Biochemist: The target is YcgZ, a two-component-system connector protein from Pantoea: MHNSGNRKPADRFRNHYASDEAEARAFNMGTVVYELIDSGTVISRKSVCCKLLARLERCESPEEEHLYFRMIRSLFGRH

The starting design is a nanobody: QVQLVESGGGLVQAGGSLRLSCAASGSVSRESLMGWYRQAPGKQRELVATILRSGIPHYADSVKGRFTISRDNAKNTVYLQMNSLKPEDTAVYYCRHTDLGRRRPESYWGQGTQVTVSS

Backbone model:
């Protein structure tokens, strides 16, 4: 009559990836800002975009590339 | 889904010029990153130039000052003006369109156009 165990929650990996992405975005945005400060460049949507576009050239994994795509996306407003 | 049609490739002597075009059609997003990549025989595909809908561009160091990327947003078309061509620019050039308007960005690729620069 009773079945053993329940299946794991279906959305756990989605929540985990969202948390990991937020931390990765914050870290990478911080390093972009420091690069701009170090070069004496005004911090703006344009200058941050320029840095992120440059990072796309040197991406070594699809995960890294997608992170930069999503960071660029966030600079244009809502999701 | 987005379809890309490239044109403008060909054979040219070193020092010459070519202009590549890539027209995007289908479910084209308001926010896109378009660009050009190239792949020479036996090498990995590499970024050449990209451009945001706003017009902000990026160039690989190897083409900076010689190549100019531009786009016509009304036609959803991206162009690559290639000047002062060198034999090392010989490659298949691929257009790429990345839809930045989605939560998980998706890229579409053209079939490629051959550029051959003879010495």
């Amino acid at each position: 009559m009773h079945n053993s165990g329940n299946r794991k929650p279906a959305d756990r990996f989605r929540n985990h990836y969202a948390s990991d992405e937020a931390e990765a975005r914050a870290f990478n945005m911080g390093t972009v800002v420091y690069e701009l400060i170090d070069s004496g460049t005004v911090i703006s949507r344009k200058s941050v975009c320029c840095k992120l576009l440059a990072r796309l050239e040197r991406c070594e994994s699809p995960e890294e590339e997608h992170l930069y795509f999503r960071m660029i996306r966030s600079l244009f407003g809502r999701h | 889904q987005v379809q890309l049609v490239e044109s403008g490739g060909g054979l040219v002597q070193a020092g010459g010029s070519l202009r590549l075009s890539c027209a995007a059609s289908g479910s084209v997003s308001r926010e896109s990153l378009m660009g050009w990549y190239r792949q020479a025989p036996g090498k990995q595909r590499e970024l050449v130039a990209t451009i945001l809908r706003s017009g902000i561009p990026h160039y690989a160091d190897s083409v900076k000052g010689r190549f100019t990327i531009s786009r016509d947003n009304a036609k959803n078309t991206v162009y690559l003006q290639m000047n002062s061509l060198k034999p090392e620019d010989t490659a298949v050039y691929y257009c790429r369109h990345t839809d930045l308007g989605r939560r998980r960005p998706e890229s579409y690729w053209g079939q490629g156009t051959q550029v051959t620069v003879s010495s």

How does it sit on the target?

Structural biologist: Every structure and binding effect here is computed, not measured. Numbering runs sequentially along each chain, with no antibody scheme.

The nanobody covers a helical face. Its Leu33 and Leu52 meet a hydrophobic patch that includes target Leu53, Phe69, Ile72 and Phe76, while its CDR3 loop gathers around Phe69. Nearby, it makes polar contacts with target Glu57, Glu65 and Arg73.

Biochemist: Would the nanobody mutant E31N be a stronger or a weaker candidate for binding?

Structural biologist: Much weaker, by prediction. Glu31 in CDR1 only grazes target Phe76, yet with the shorter, neutral asparagine the nanobody cannot be placed reliably. That faint contact doesn't explain so large a loss. The starting design remains the running best.

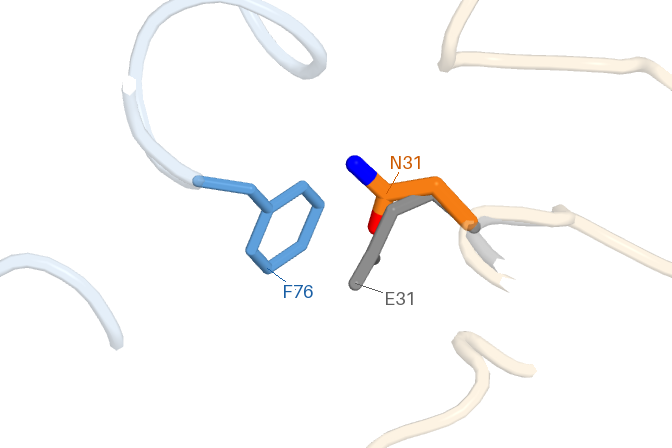
E31N laid onto the earlier pose near target Phe76, with the old side chain gray, the new one orange and target residues blue. Here and below, any dashes link polar atoms that lie close in one sampled model; the text goes by what most predictions agree on, which may be fewer bonds.

Biochemist: Is R96K with S107P a gain or a loss for binding?

Structural biologist: A large predicted loss, with no dependable pose. In CDR3, Arg96 forms a salt bridge with target Glu65 and lies against Phe69, which the binder's Ser107 just brushes. Lysine keeps the charge but lacks arginine's flat guanidinium group, and proline restricts the backbone. Either could be responsible.

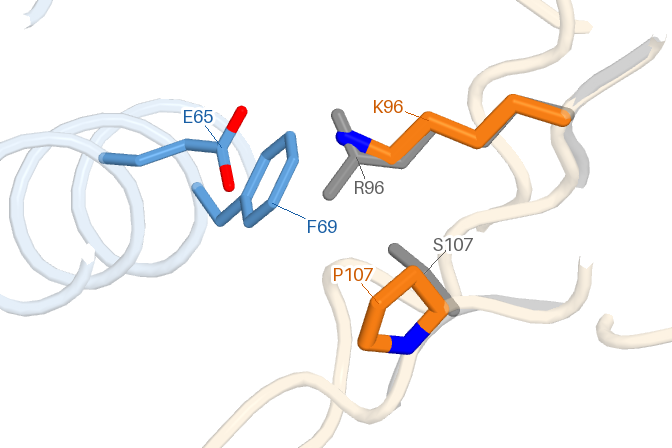
R96K and S107P laid onto the earlier pose, with target Glu65 and Phe69.

Biochemist: Does L100V with R103P reduce affinity?

Structural biologist: Yes, predicted affinity falls sharply, and the binding mode becomes uncertain. Leu100 in CDR3 rests on target Phe69 and makes a backbone hydrogen bond to Arg73, while the binder's Arg103 only skims Arg70 and Arg73. Valine may be too short to reach the ring, but this mutant doesn't separate the replacements.

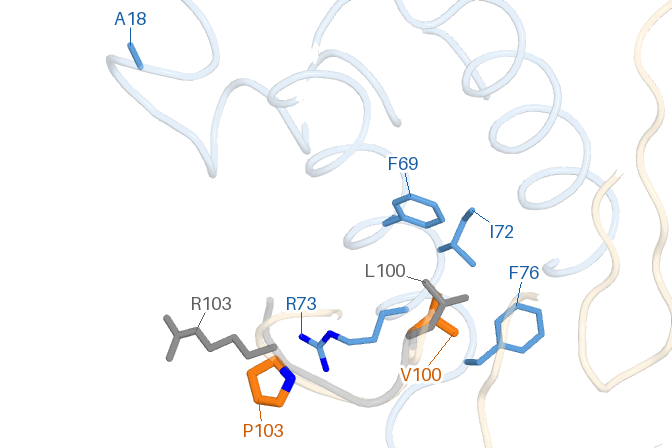
L100V and R103P, with target Phe69, Ile72, Arg73 and Phe76.

Biochemist: With L33N and T98V, is binding increased, decreased or unchanged?

Structural biologist: Greatly decreased in the prediction, which yields no trustworthy pose. Leu33 in CDR1 spans target Leu53 and Phe69, and Thr98 in CDR3 also meets Phe69. A polar asparagine probably suits that greasy surface poorly, though losing the threonine hydroxyl may matter too.

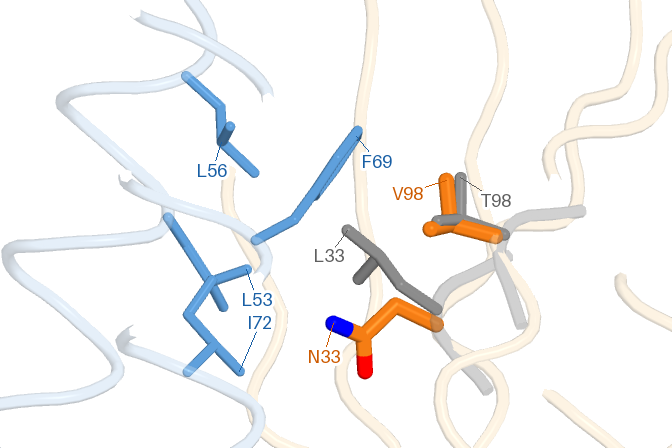
L33N and T98V laid onto the earlier pose, with target Leu53, Leu56, Phe69 and Ile72.

Biochemist: Does binding get worse or better with R96T and L100K?

Structural biologist: It is expected to get far worse, and no clear placement emerges. Threonine cannot reproduce Arg96's salt bridge to target Glu65, and lysine brings a charge to where Leu100 meets target Phe69. Both are plausible costs.

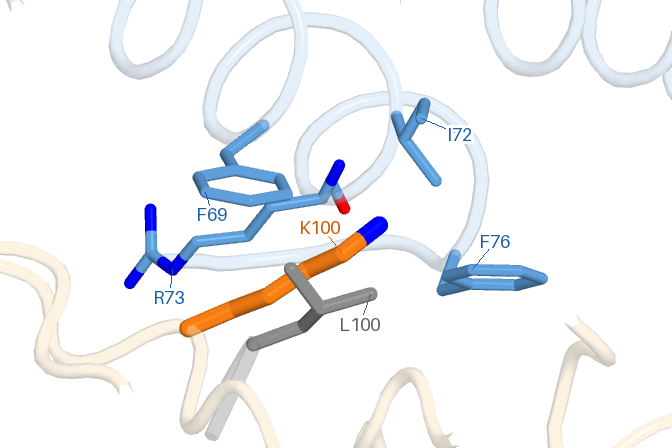
L100K laid onto the earlier pose, with target Phe69, Ile72, Arg73 and Phe76.

Biochemist: Would S32N with R103P make a stronger or a weaker candidate?

Structural biologist: Stronger, as modelled, so this becomes the running best. The contacts don't show why: position 32 in CDR1 has no persistent partner with either residue, and Pro103 skims target Arg70 and Arg73 as arginine does. Proline might stiffen CDR3 or ease charge repulsion, but neither replacement can be credited alone. Its acceptance here does suggest that L100V is the trouble in the earlier pairing.

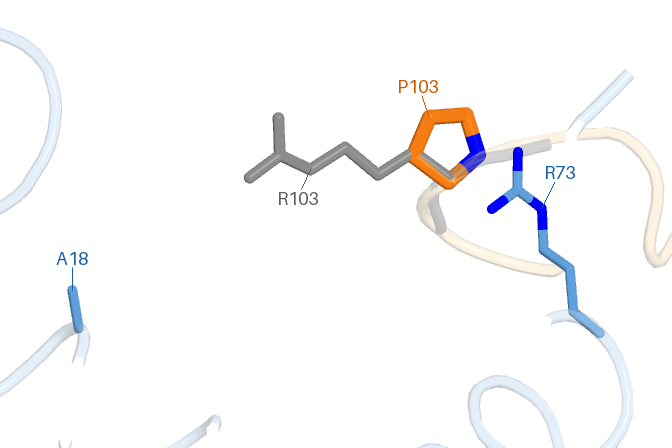
R103P, with target Ala18 and Arg73.

Biochemist: On that background, is L100I with S107N a gain or a loss?

Structural biologist: A heavy computed loss. Ile100 still meets target Phe69, but the backbone hydrogen bond to Arg73 passes to the binder's Gly101. Asn107 brushes target Glu65 instead of Phe69. The binder's Arg96 also comes off Phe69, and its Pro105 off target Arg70, suggesting that CDR3 shifts into a poorer fit.

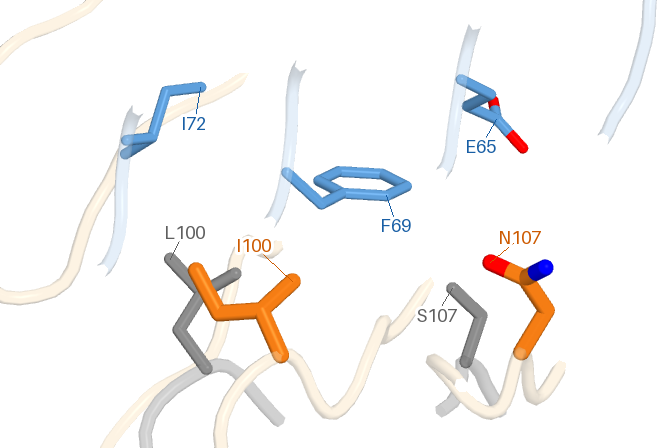
L100I and S107N, with target Glu65, Phe69 and Ile72.

Biochemist: Does Y59K with L100F reduce affinity?

Structural biologist: Yes, severely in the prediction, leaving the pose unresolved. Tyr59 in CDR2 has only a glancing contact with target Glu57. Phenylalanine keeps position 100 hydrophobic but may be too bulky beside target Phe69, although Y59K could share the blame.

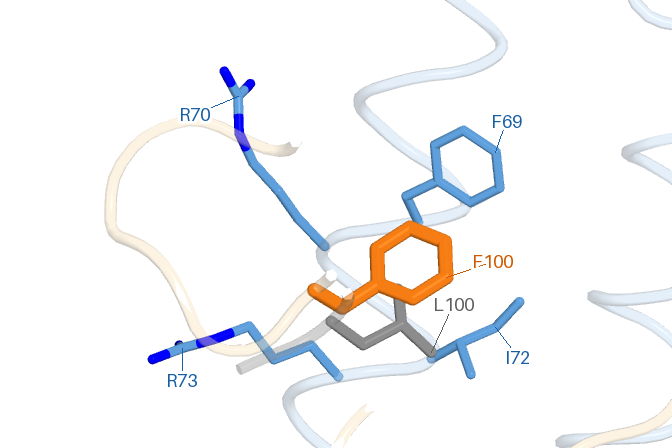
L100F laid onto the earlier pose, with target Phe69, Arg70, Ile72 and Arg73.

Biochemist: How would you classify binding with H58K and L100Q?

Structural biologist: As strongly decreased, by computation, with no reliable complex. His58 in CDR2 lies on target Leu53 and Ala54 and hydrogen-bonds to Glu57. Lysine complements that acid but may not replace the ring's packing, while glutamine puts a polar amide by target Phe69.

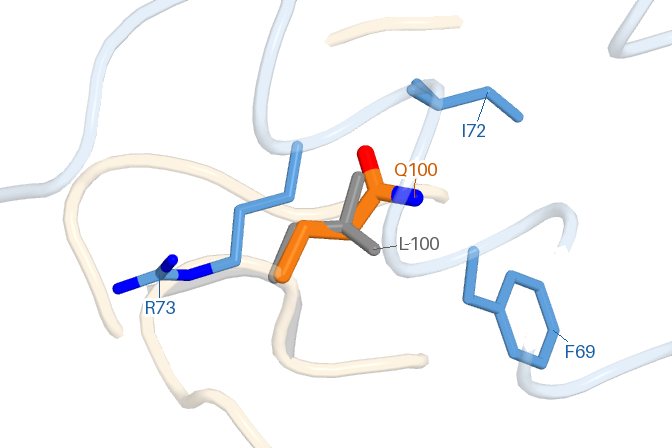
L100Q laid onto the earlier pose, with target Phe69, Ile72 and Arg73.

Biochemist: Is binding worse or better with R30N and L100D?

Structural biologist: Far worse is the prediction, again without a convincing pose. Arg30 in CDR1 hardly reaches target His79, so I suspect the aspartate more: a short, charged side chain is costly to bury against target Phe69. The pairing leaves that unproven.

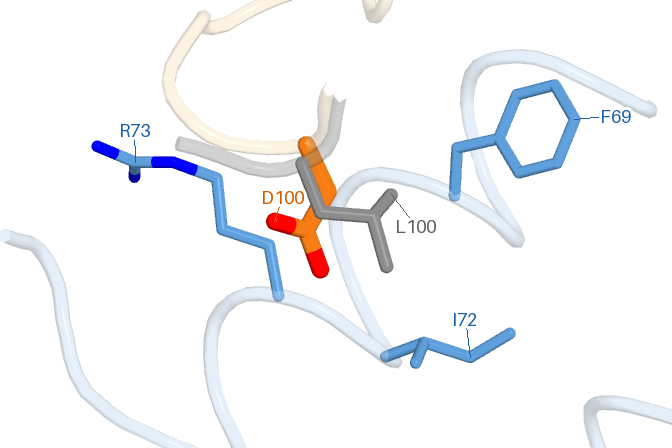
L100D laid onto the earlier pose, with target Phe69, Ile72 and Arg73.

Biochemist: Would R104D be a stronger or a weaker candidate?

Structural biologist: Stronger, by prediction. Arg104 in CDR3 holds a positive charge close to target Arg70. Aspartate instead forms a salt bridge with Arg70 and a hydrogen bond to target His66. Turning repulsion into attraction probably explains the gain, and R104D joins the running best.

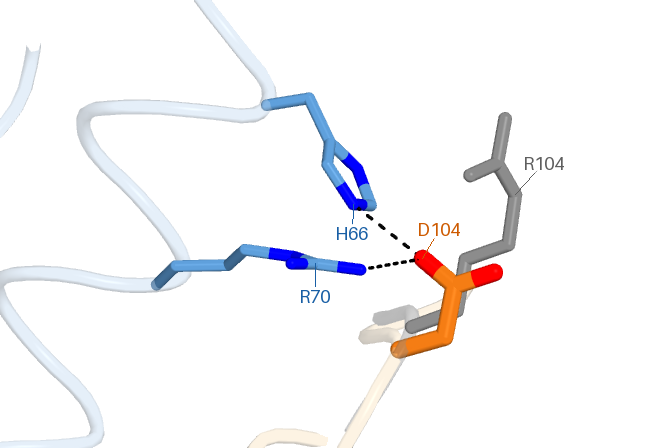
R104D, with target His66 and Arg70.

Biochemist: Is S54D with P57S a gain or a loss?

Structural biologist: A predicted gain, and both CDR2 replacements are carried forward. Position 54 makes no lasting contact before or after, and Ser57 grazes target Leu53 just as proline does. What changes is that the binder's Ile56 now packs against target Cys50. The loop may settle differently, but I can't assign that to either replacement.

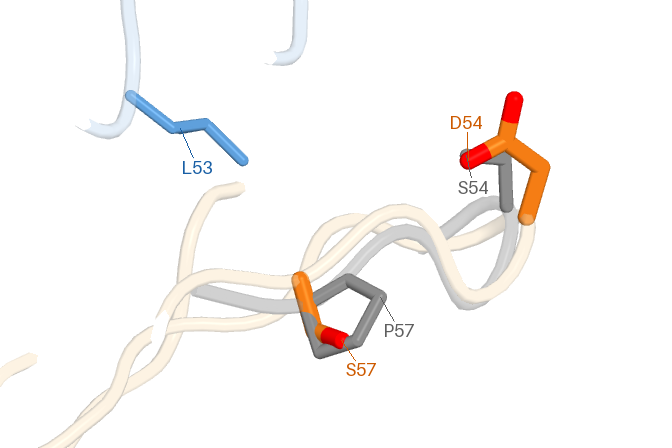
P57S and S54D, with target Leu53.

Biochemist: Does the reversion P103R reduce affinity?

Structural biologist: No, computed affinity stays about the same. Proline only skims target Arg70 and Arg73, whereas arginine makes a backbone hydrogen bond to Arg70, with no evident benefit. Proline therefore seems inessential on this background, though it stays in the running best.

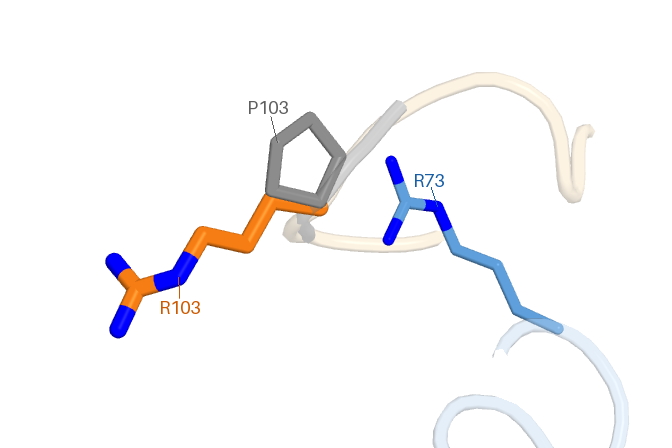
P103R, with target Arg73.

Biochemist: With H58D and P103A, is binding increased, decreased or unchanged?

Structural biologist: Greatly decreased, as modelled. Asp58 still sits on target Leu53 and Ala54, but the hydrogen bond to Glu57 gives way to neighbouring negative charges. Ala103 gains the backbone hydrogen bond to target Arg70 that arginine also makes, so repulsion at position 58 is the likelier cause.

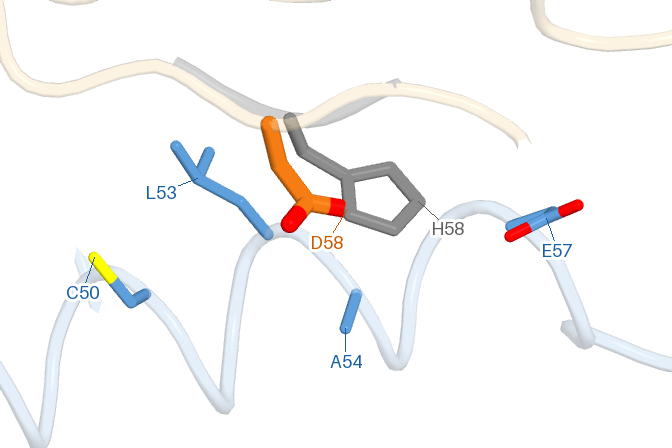
H58D, with target Cys50, Leu53, Ala54 and Glu57.

Biochemist: Does binding get worse or better with R102L and P105W?

Structural biologist: Worse, the prediction says. In CDR3, Leu102 loses arginine's backbone hydrogen bond to target Arg73 and finds no stable partner. Trp105 keeps target Phe69 and adds packing and a hydrogen bond with His66, but gives up proline's contact with Arg70. Framework Leu47 also leaves target Leu56. The new contacts apparently don't repay the losses.

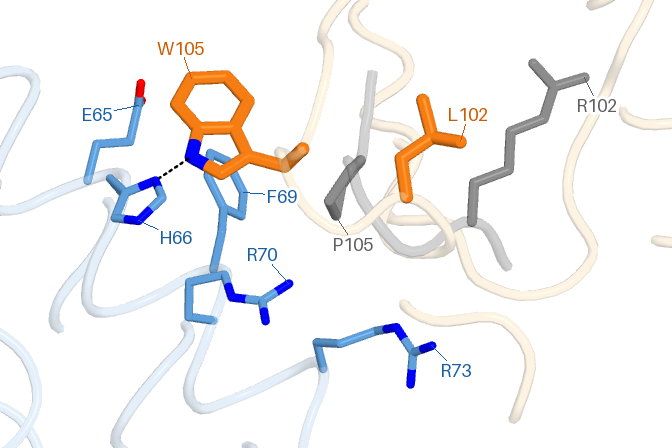
P105W and R102L, with target His66, Phe69, Arg70 and Arg73.

Biochemist: Would P103W be a stronger or a weaker candidate?

Structural biologist: Neither; it is predicted to be about equivalent. Where proline scarcely touches, tryptophan lies against target Arg25 and Arg70, with a backbone hydrogen bond to the latter. The binder's Pro105 also reaches target His66. Extra contacts here seem to add little, so Pro103 stays.

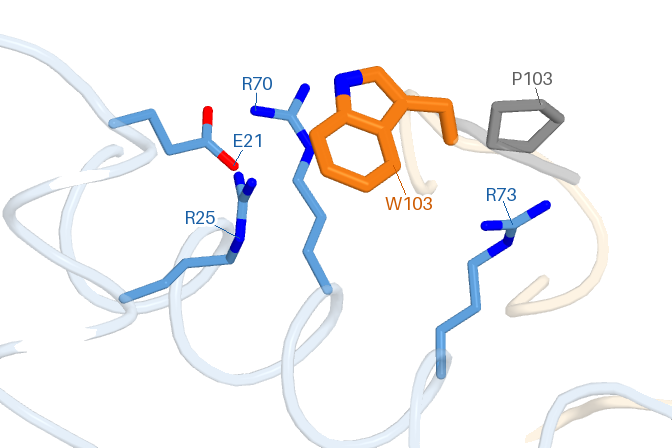
P103W, with target Glu21, Arg25, Arg70 and Arg73.

Biochemist: Is L33F with H58F a gain or a loss?

Structural biologist: A large modelled loss. Phe33 keeps target Phe69 but trades Leu53 for Leu56 and Ile72. Phe58 touches target Leu53, Ala54 and Glu57 but cannot make histidine's hydrogen bond. Elsewhere, the binder's Leu52 loses Ile72, its Leu100 packs against Arg73 instead of Phe69, and its Thr50 picks up Leu53. The larger rings may distort a snug interface, and the missing hydrogen bond may add to the cost.

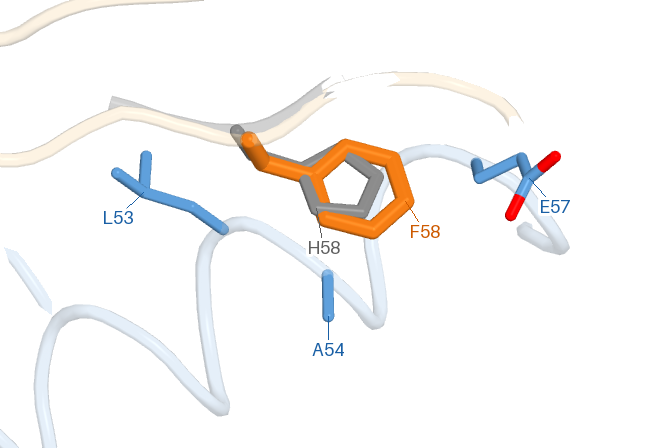
H58F, with target Leu53, Ala54 and Glu57.

Biochemist: Does T98N reduce affinity?

Structural biologist: Yes, it lowers predicted affinity, so Thr98 stays. Asparagine still touches target Phe69, but the binder's Pro105 exchanges target Arg70 for His66, and its Leu47 loses target Leu56. Threonine's compact, branched shape may seat the loop better against the ring.

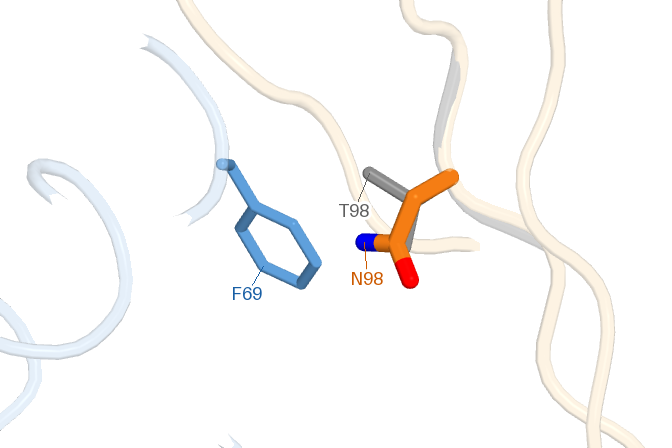
T98N, with target Phe69.

Biochemist: Which design comes out best overall?

Structural biologist: The one carrying S32N, S54D, P57S, R103P and R104D: QVQLVESGGGLVQAGGSLRLSCAASGSVSRENLMGWYRQAPGKQRELVATILRDGISHYADSVKGRFTISRDNAKNTVYLQMNSLKPEDTAVYYCRHTDLGRPDPESYWGQGTQVTVSS

It is predicted to bind far better than the start, and its interface is modelled with confidence.

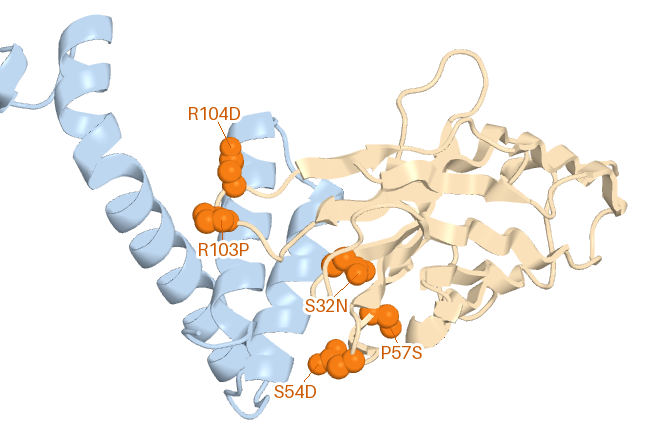
The whole final complex, with the target pale blue, the binder pale orange and side chains that differ from the start as orange spheres.

Biochemist: So what does this target want from a binder?

Structural biologist: The predictions favor a closely fitted cover for its hydrophobic patch. The binder's Leu33, Thr98, Leu100 and Pro105 surround target Phe69. Its Leu52 covers target Cys49, Leu53, Ile72 and Phe76, and its Ile56 reaches target Cys50.

Around that patch they favor complementary polar groups: binder Arg96 for target Glu65, His58 for target Glu57, framework Asp61 for target Arg58, and backbone hydrogen bonds from positions 100 and 102 to target Arg73. Aspartate at 104, facing target His66 and Arg70, is the only gain traced to a single replacement. Position 103 is permissive, accepting proline, arginine or tryptophan.

They argue against like charges facing target Arg70 or Glu57, against asparagine at binder positions 31 and 98, and probably against polar or larger residues at 33. Leu100 is best kept too: every mutant replacing it is predicted to bind far worse, even with another hydrophobic residue, although each also carries a second replacement.